# Designing a minibinder for a cyanobacterial sugar ABC transporter permease

The target is a sugar ABC transporter permease protein from Cyanobacteriota, possibly a single domain of it.

Target sequence: MSFESNVKLTIALINLDLDAEEQELEARNLLREVKDLDVESAELVAVTETPEGSKSIGGFLVGVLQTEVSLANFKQLLGFLRDRLSNKSIELEVEANGKKLKVKASSQQELVMAIEQAQKFIEGS

Starting binder: NSEEEEKEELEEQLRELDEARRMLQRLYDRVMANGTPEQQELGTIIKIALDFLIEIQMKKVRRKLNQ

The predicted pose of the binder on its target:
């Protein structure tokens, strides 16, 4: 292994049953747990412009956190998140080597589309 | 009948998710067999990320089946 690559992971908690304050609290709790893991960084995402379908509180996107982790620790991070997020609706963006893949895991059809797009993500390197 | 229709729909969702997992595995296998080292690294990242999302969705559907 000549170089260790980092993976930037953006996680949006999408729960229509919670108000913005409750979603913000969930994101801050998750942030604290992620910071206790072997990650390079973790933070709430600052707002310069609110993306479509998102809300903001106090200069941050509601329910959205971003973390950066070495590739060696990426599987461990997602294993932890699986246990915490298995009953939640989430949107995931993965960035590596200057390429981004955004996936909404709200339906089976969206996951199939994401797999088809993954070929472009990989081959466009 | 309405309960049975909902159960059948959830079971179909699980079958579709399992097929997506197999699609992902086939893509990954092709990348690992034929790809450059960079493509293999991206393939590994994507396999891990999409398996995670598929697994979360399967757990959600299984919970609904058990309610």
């Amino acid at each position: 292994m000549s170089f260790e690559s980092n993976v930037k992971l953006t996680i949006a908690l999408i729960n229509l049953d919670l108000d913005a304050e409750e979603q913000e609290l969930e994101a801050r709790n998750l942030l604290r747990e992620v910071k206790d893991l072997d990650v390079e960084s973790a933070e709430l995402v600052a707002v310069t412009e609110t993306p479509e379908g998102s809300k903001s509180i106090g200069g941050f996107l509601v329910g959205v956190l971003q973390t950066e982790v070495s590739l060696a620790n990426f599987k461990q991070l997602l294993g932890f998140l699986r246990d915490r997020l298995s009953n939640k609706s989430i949107e995931l963006e993965v960035e590596a080597n200057g390429k981004k893949l955004k996936v909404k895991a709200s339906s089976q059809q969206e996951l199939v589309m994401a797999i088809e797009q993954a070929q472009k993500f990989i081959e466009g390197s | 009948n309405s309960e049975e229709e909902e159960k059948e729909e959830l079971e179909e969702q699980l079958r579709e998710l399992d097929e997506a997992r197999r699609m992902l595995q086939r893509l990954y296998d092709r990348v690992m067999a034929n790809g450059t080292p960079e493509q293999q690294e991206l393939g590994t990242i994507i396999k891990i990320a999409l398996d995670f999302l598929i697994e979360i969705q399967m757990k959600k559907v299984r919970r609904k089946l058990n309610q």

All structures and outcomes here are computed, and none is a measurement.

## The second helix and its hydrophobic face

The starting binder's I45 touches the target's V7, L71 and F74, and its F52 touches L78, L81, R82, I90 and L92. How does a mutant with I to T at position 45 and F to M at 52 compare with this template, the best design so far? It probably underperforms. T45 loses the target's L71 and M52 loses I90, suggesting that the smaller side chains fill this greasy surface less well.

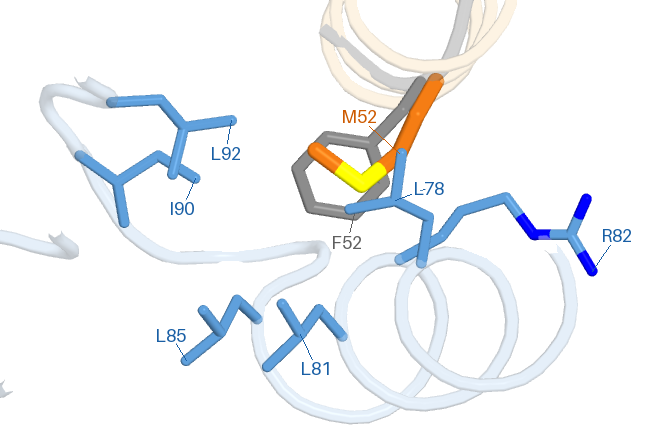
F to M at 52 (old side chain gray, new orange) near the target's L78, I90 and L92 (blue). Here and below, any dashes link polar atoms that lie close in one sampled model; some don't hold up in repeat predictions, and the text doesn't count them.

The binder's Q13 grazes the target's Q108, and A49 grazes F74, L78, L92 and V94. Would Q to H at position 13, I to V at 45 and A to I at 49 hurt its grip? Yes, binding is predicted to weaken. H13 hydrogen-bonds to the target's Q108 and I49 packs more closely, but V45 trades L71 for A96. That trade, or crowding at 49, may outweigh the gains.

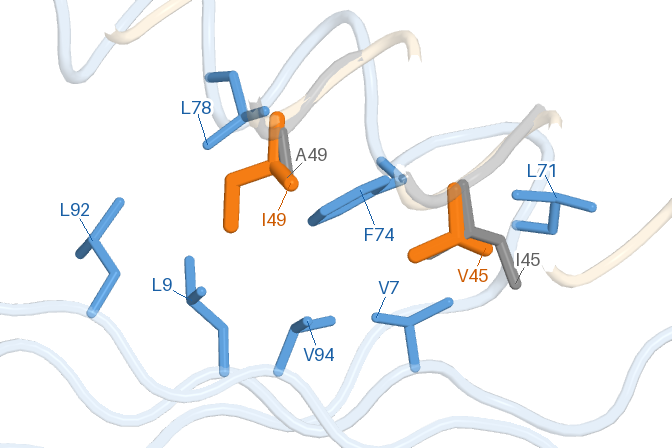
I to V at 45 and A to I at 49, by the target's V7, L71, F74 and L78.

The binder's L24 rests on the target's I115, L42 on A96, N97, F121 and I122, and I48 on F74, K75 and L78. Are L to R at position 24, L to K at 42 and I to T at 48 harmful or helpful? Very harmful, the prediction says. K42 hydrogen-bonds to the target's F121 backbone but leaves A96 and N97. The other two keep their partners, though all three put polar groups against largely nonpolar surface, a likely cost.

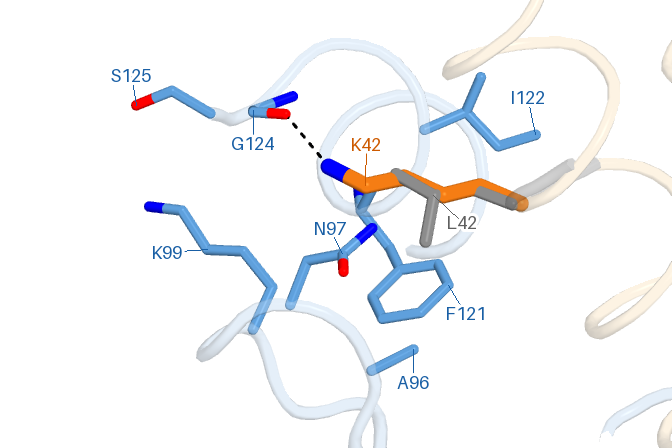
L to K at 42, near the target's A96, N97, F121 and I122.

## Across both helices

The binder's A20 skims the target's V112 and I115, L53 meets I90, L92, V103 and A105, and V61 has no steady partner. What do A to P at position 20, L to F at 53 and V to F at 61 do to affinity? They are predicted to raise it. P20 packs against the target's Q108 and L111, and the binder's E19 gains a hydrogen bond to Q108. F53 may fill the same hollow more fully, while F61 finds no partner. The credit cannot be divided, and all three enter the template.

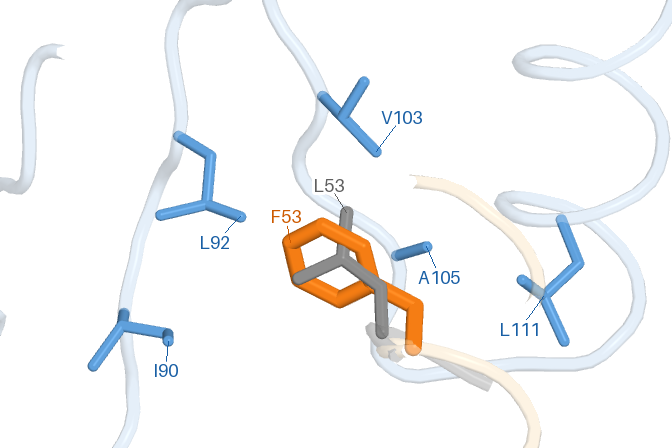
L to F at 53, among the target's I90, L92, V103 and A105.

The template's Q39 touches the target's I122, I45 still touches V7, L71 and F74, and K59 forms a salt bridge with D83. How does a mutant with Q to F at position 39, I to M at 45 and K to Y at 59 stack up? Far behind in predicted binding. F39 shifts to the target's S125, M45 swaps L71 for V94 and A96, and Y59 loses the salt bridge. Any of these could contribute.

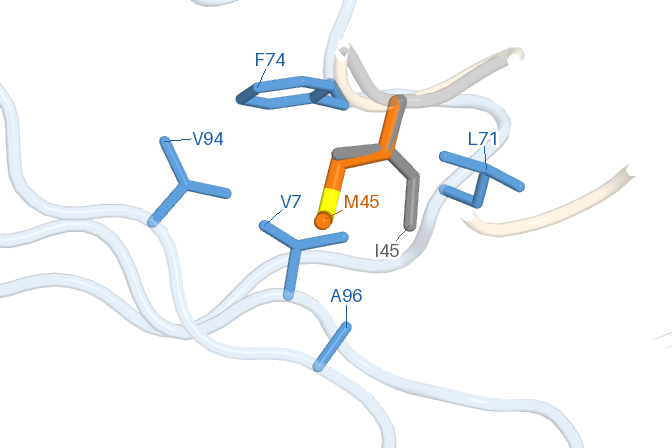
I to M at 45, near the target's V7, L71, F74 and V94.

The binder's E19 bonds to the target's Q108, Q39 touches I122, and F53 fills the hollow by L92 and V103. How do E to D at position 19, Q to G at 39 and F to L at 53 fare? The mutant probably underperforms badly, and the model cannot place it reliably. Shorter side chains may miss their partners, and glycine may loosen the helix.

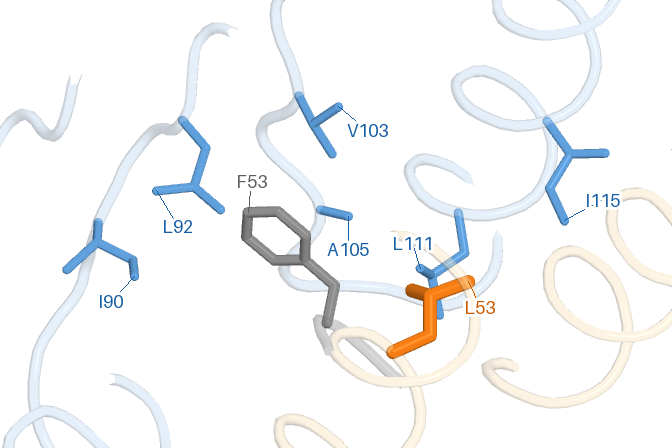
F to L at 53, overlaid on the template's pose, near the target's I90, L92 and V103.

The binder's E16 leans on the target's Q108, and L17 brushes L111. Would E to K at position 16 and L to H at 17 hurt? Yes, predicted binding weakens sharply, with no trustworthy arrangement of the complex. Reversing a charge or losing a hydrophobic side chain could be responsible, but no contacts are available to check.

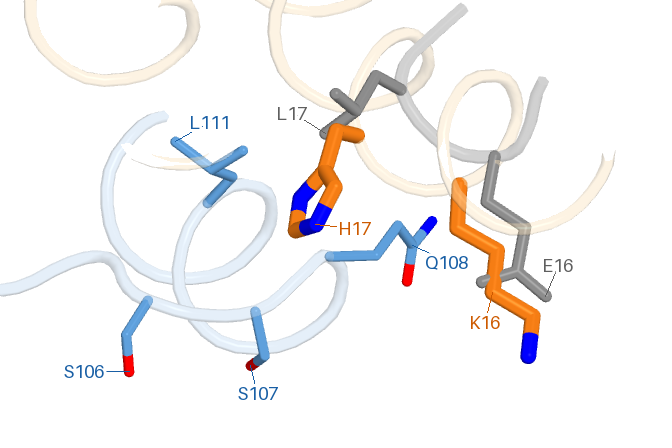
E to K at 16 and L to H at 17, overlaid on the template's pose, near the target's Q108 and L111.

Besides E16 on the target's Q108, the binder has E41 hydrogen-bonded to S5 and E55 in a salt bridge with R82. Are E to Q at position 16, E to D at 41 and E to Q at 55 harmful or helpful? Neither, by prediction, so the template stays. D41 loses its bond, but Q16 keeps its contact and Q55 hydrogen-bonds to the target's R82. Charge at 16 and 55 seems dispensable.

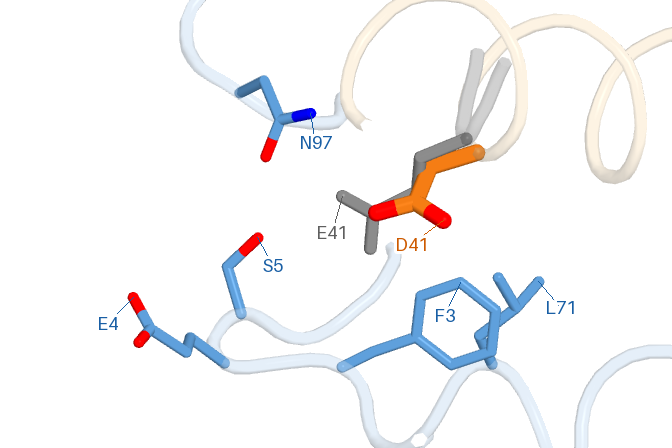
E to D at 41, near the target's F3, S5, L71 and N97.

## The middle of the second helix and its flanks

The template's I48 lies on the target's F74 and K75, while F52 spans L78, L81, R82, I90 and L92. What do I to V at position 48 and F to A at 52 do to affinity? They lower it greatly in the model. V48 keeps its partners and adds the target's L78, but A52 retains only L78. Removing the ring probably leaves a cavity.

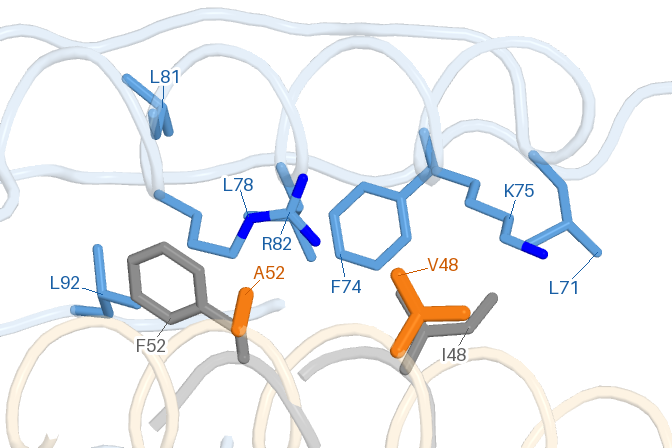
F to A at 52 and I to V at 48, by the target's F74, L78, L81 and L92.

With F52 in that same pocket and K59 paired with the target's D83, how do F to L at position 52 and K to H at 59 stack up? Far behind the template, by prediction. L52 falls short of the target's I90 and L92, and H59 has no lasting contact. Every replacement at 52 loses I90, suggesting that the ring's reach matters, though none comes alone.

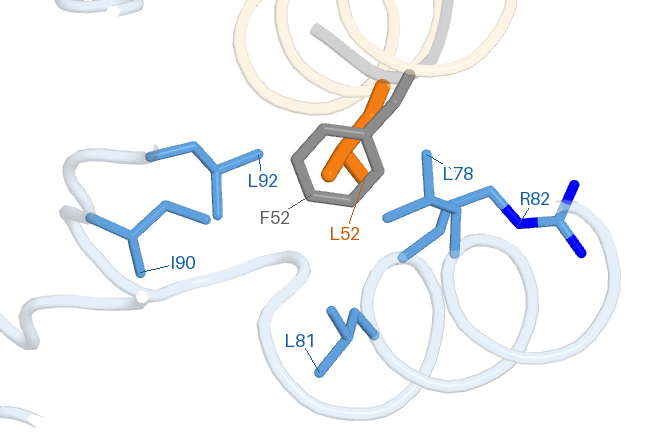
F to L at 52, near the target's L78, L81, I90 and L92.

The binder's G43 is just within reach of the target's I122, and L50 sits on V103, A114 and I115. How do G to E at position 43 and L to I at 50 compare with the template? They probably match it, and are not kept. E43 settles against the target's I122, while I50 gives up V103 but remains hydrophobic, perhaps an even exchange.

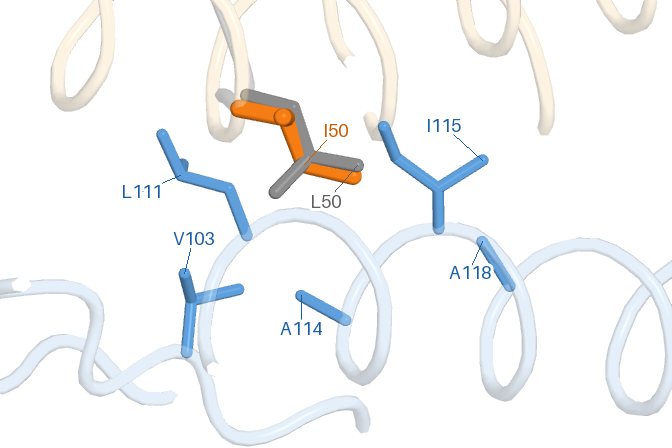
L to I at 50, near the target's V103, A114 and I115.

The binder's V31 touches the target's I122, and E41 bonds to S5. Would V to L at position 31 and E to L at 41 hurt? No, predicted binding holds steady, and the template is unchanged. L31 also reaches the target's E123, and L41 exchanges its hydrogen bond for packing on L71. Again, the acid at 41 looks replaceable.

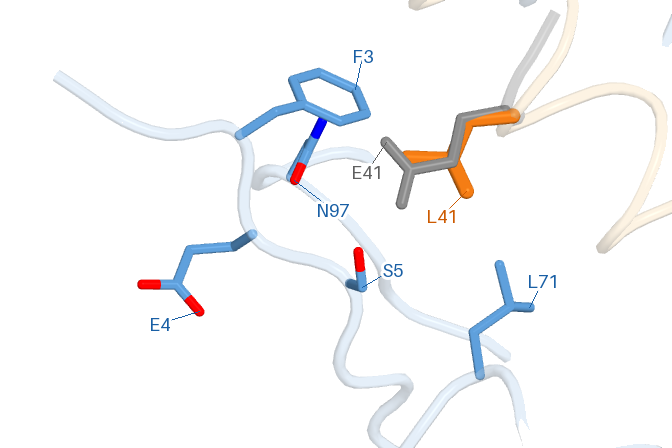
E to L at 41, near the target's S5, L71 and N97.

The template still has E41 bonded to the target's S5, and I56 against R82. Are E to L at position 41 and I to W at 56 harmful or helpful? Harmful, the model suggests. L41 makes only glancing contact. W56 reaches the target's L85, S86 and I90, but the binder's E55 loses its salt bridge and F52 loses the target's L81. Since L41 was tolerated in the previous mutant, the bulky tryptophan is the likelier cause.

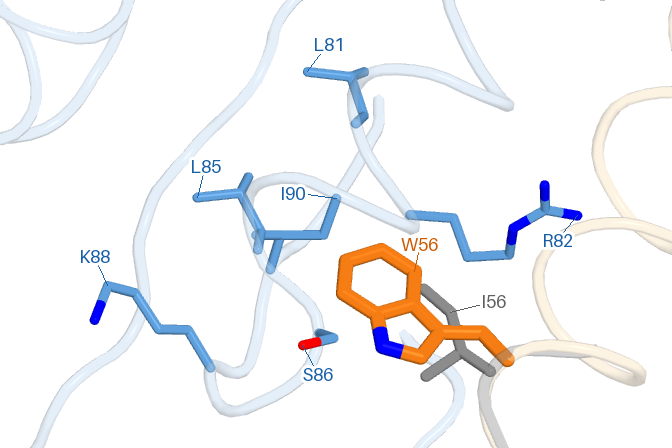
I to W at 56, near the target's R82, L85, S86 and I90.

## Around the target's terminal regions

The binder's L17 brushes the target's L111, E38 brushes N97, and Q39 rests on I122. What do L to I at position 17, E to F at 38 and Q to I at 39 do to affinity? Predicted affinity falls steeply. I17 makes the same faint contact, F38 packs on the target's F3 and N97, and I39 loosens from I122. These modest shifts do not explain so large a drop.

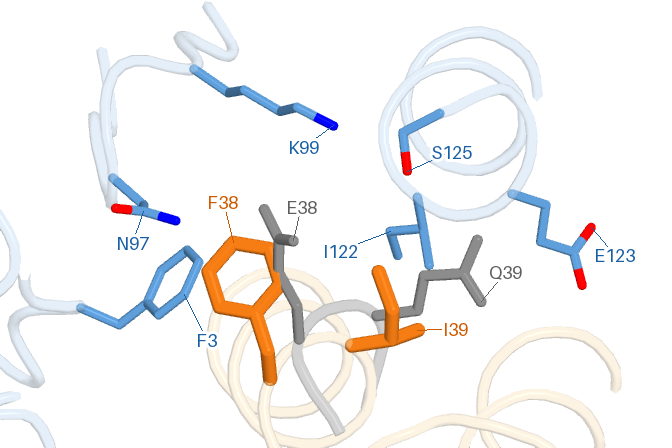
E to F at 38 and Q to I at 39, near the target's F3, N97 and I122.

The binder's R30 skims the target's Q119, and I46 meets L101, F121 and I122. How do R to Q at position 30 and I to M at 46 stack up? Roughly level in predicted binding, so neither is kept. Q30 has no steady partner, and M46 packs on the target's L101 and A118. Another hydrophobic side chain apparently serves here.

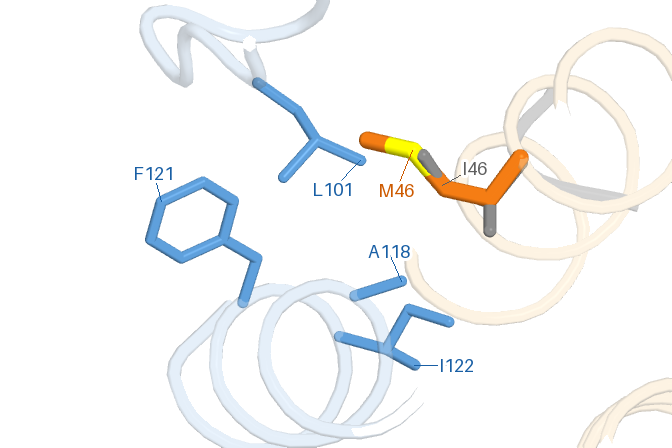
I to M at 46, among the target's L101, A118, F121 and I122.

## Along the length of the second helix

The binder's I45 covers the target's V7, L71 and F74, and E55 pairs with R82. How do I to E at position 45 and E to V at 55 fare? They probably underperform by a wide margin, and no reliable complex emerges. An acid in a hydrophobic patch is a plausible penalty, and valine cannot make the polar contact at 55.

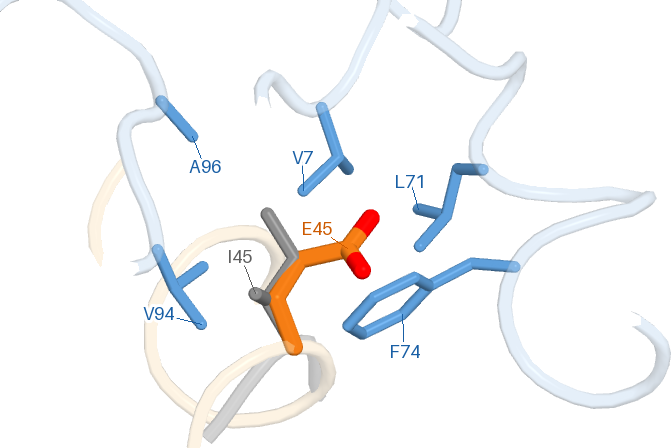
I to E at 45, overlaid on the template's pose, near the target's V7, L71 and F74.

The binder's I48 touches the target's F74 and K75, A49 grazes F74, L78 and V94, and Q57 touches S106. Would I to P at position 48, A to L at 49 and Q to E at 57 hurt? Yes, severely by prediction, and the binder's placement becomes uncertain. Proline in mid-helix may disrupt the backbone, and leucine may crowd a tight spot.

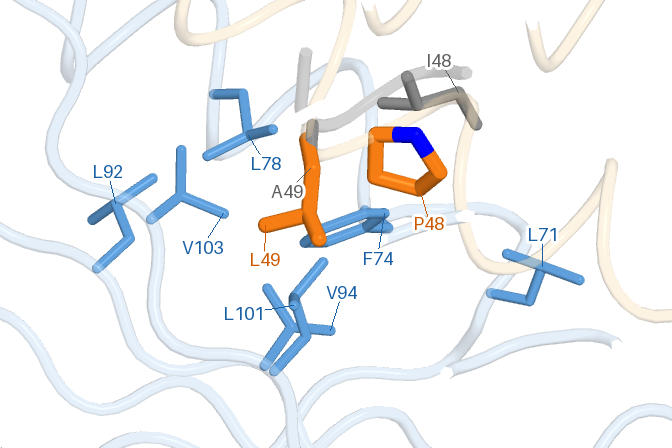
A to L at 49 and I to P at 48, overlaid on the template's pose, by the target's F74, L78 and V94.

The template's E41 bonds to the target's S5, and Q57 touches S106. Are E to R at position 41 and Q to N at 57 harmful or helpful? Helpful, according to the prediction. R41 hydrogen-bonds to the target's N97 and the backbone of S5, and N57 to the backbone of A105. The binder's K60 also gains a bond to the S106 backbone. These links may secure both ends of the hydrophobic face, and both substitutions enter the template.

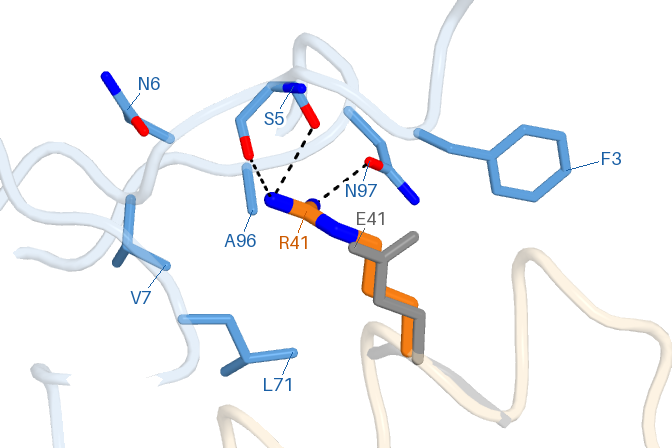
E to R at 41, near the target's S5, L71 and N97.

## What the target wants

The best design carries P20, R41, F53, N57 and F61, and is predicted to bind far better than the start, with a confidently modelled interface.

Final binder: NSEEEEKEELEEQLRELDEPRRMLQRLYDRVMANGTPEQQRLGTIIKIALDFFIEINMKKFRRKLNQ

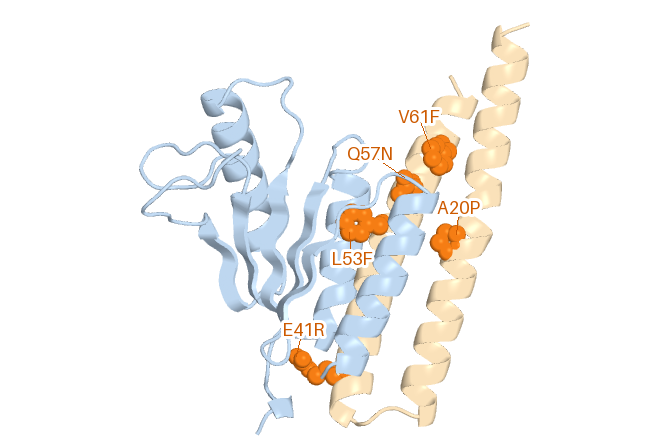
The final complex, target pale blue and binder pale orange, with side chains that differ from the start as orange spheres.

The predictions favor a continuous hydrophobic face on the binder's second helix: L42, I45, I48, phenylalanines at 52 and 53, and some latitude at 46 (I or M) and 50 (L or I). On the first helix, P20, M23, L24, L27 and V31 line the target's helix from Q108 to I122.

Around this core, they favor polar partners: the binder's E19 for the target's Q108, R41 for S5 and N97, E or Q at 55 for R82, N57 for the A105 backbone, and K59 for D83.

They disfavor polar or charged residues in the core, replacing I45 or F52, extra bulk at 49 or 56, and proline in the middle of the second helix. Mutants altering L17 or Q39 also fare poorly, for less clear reasons. Because every mutant combines substitutions, these preferences for individual positions remain inferences.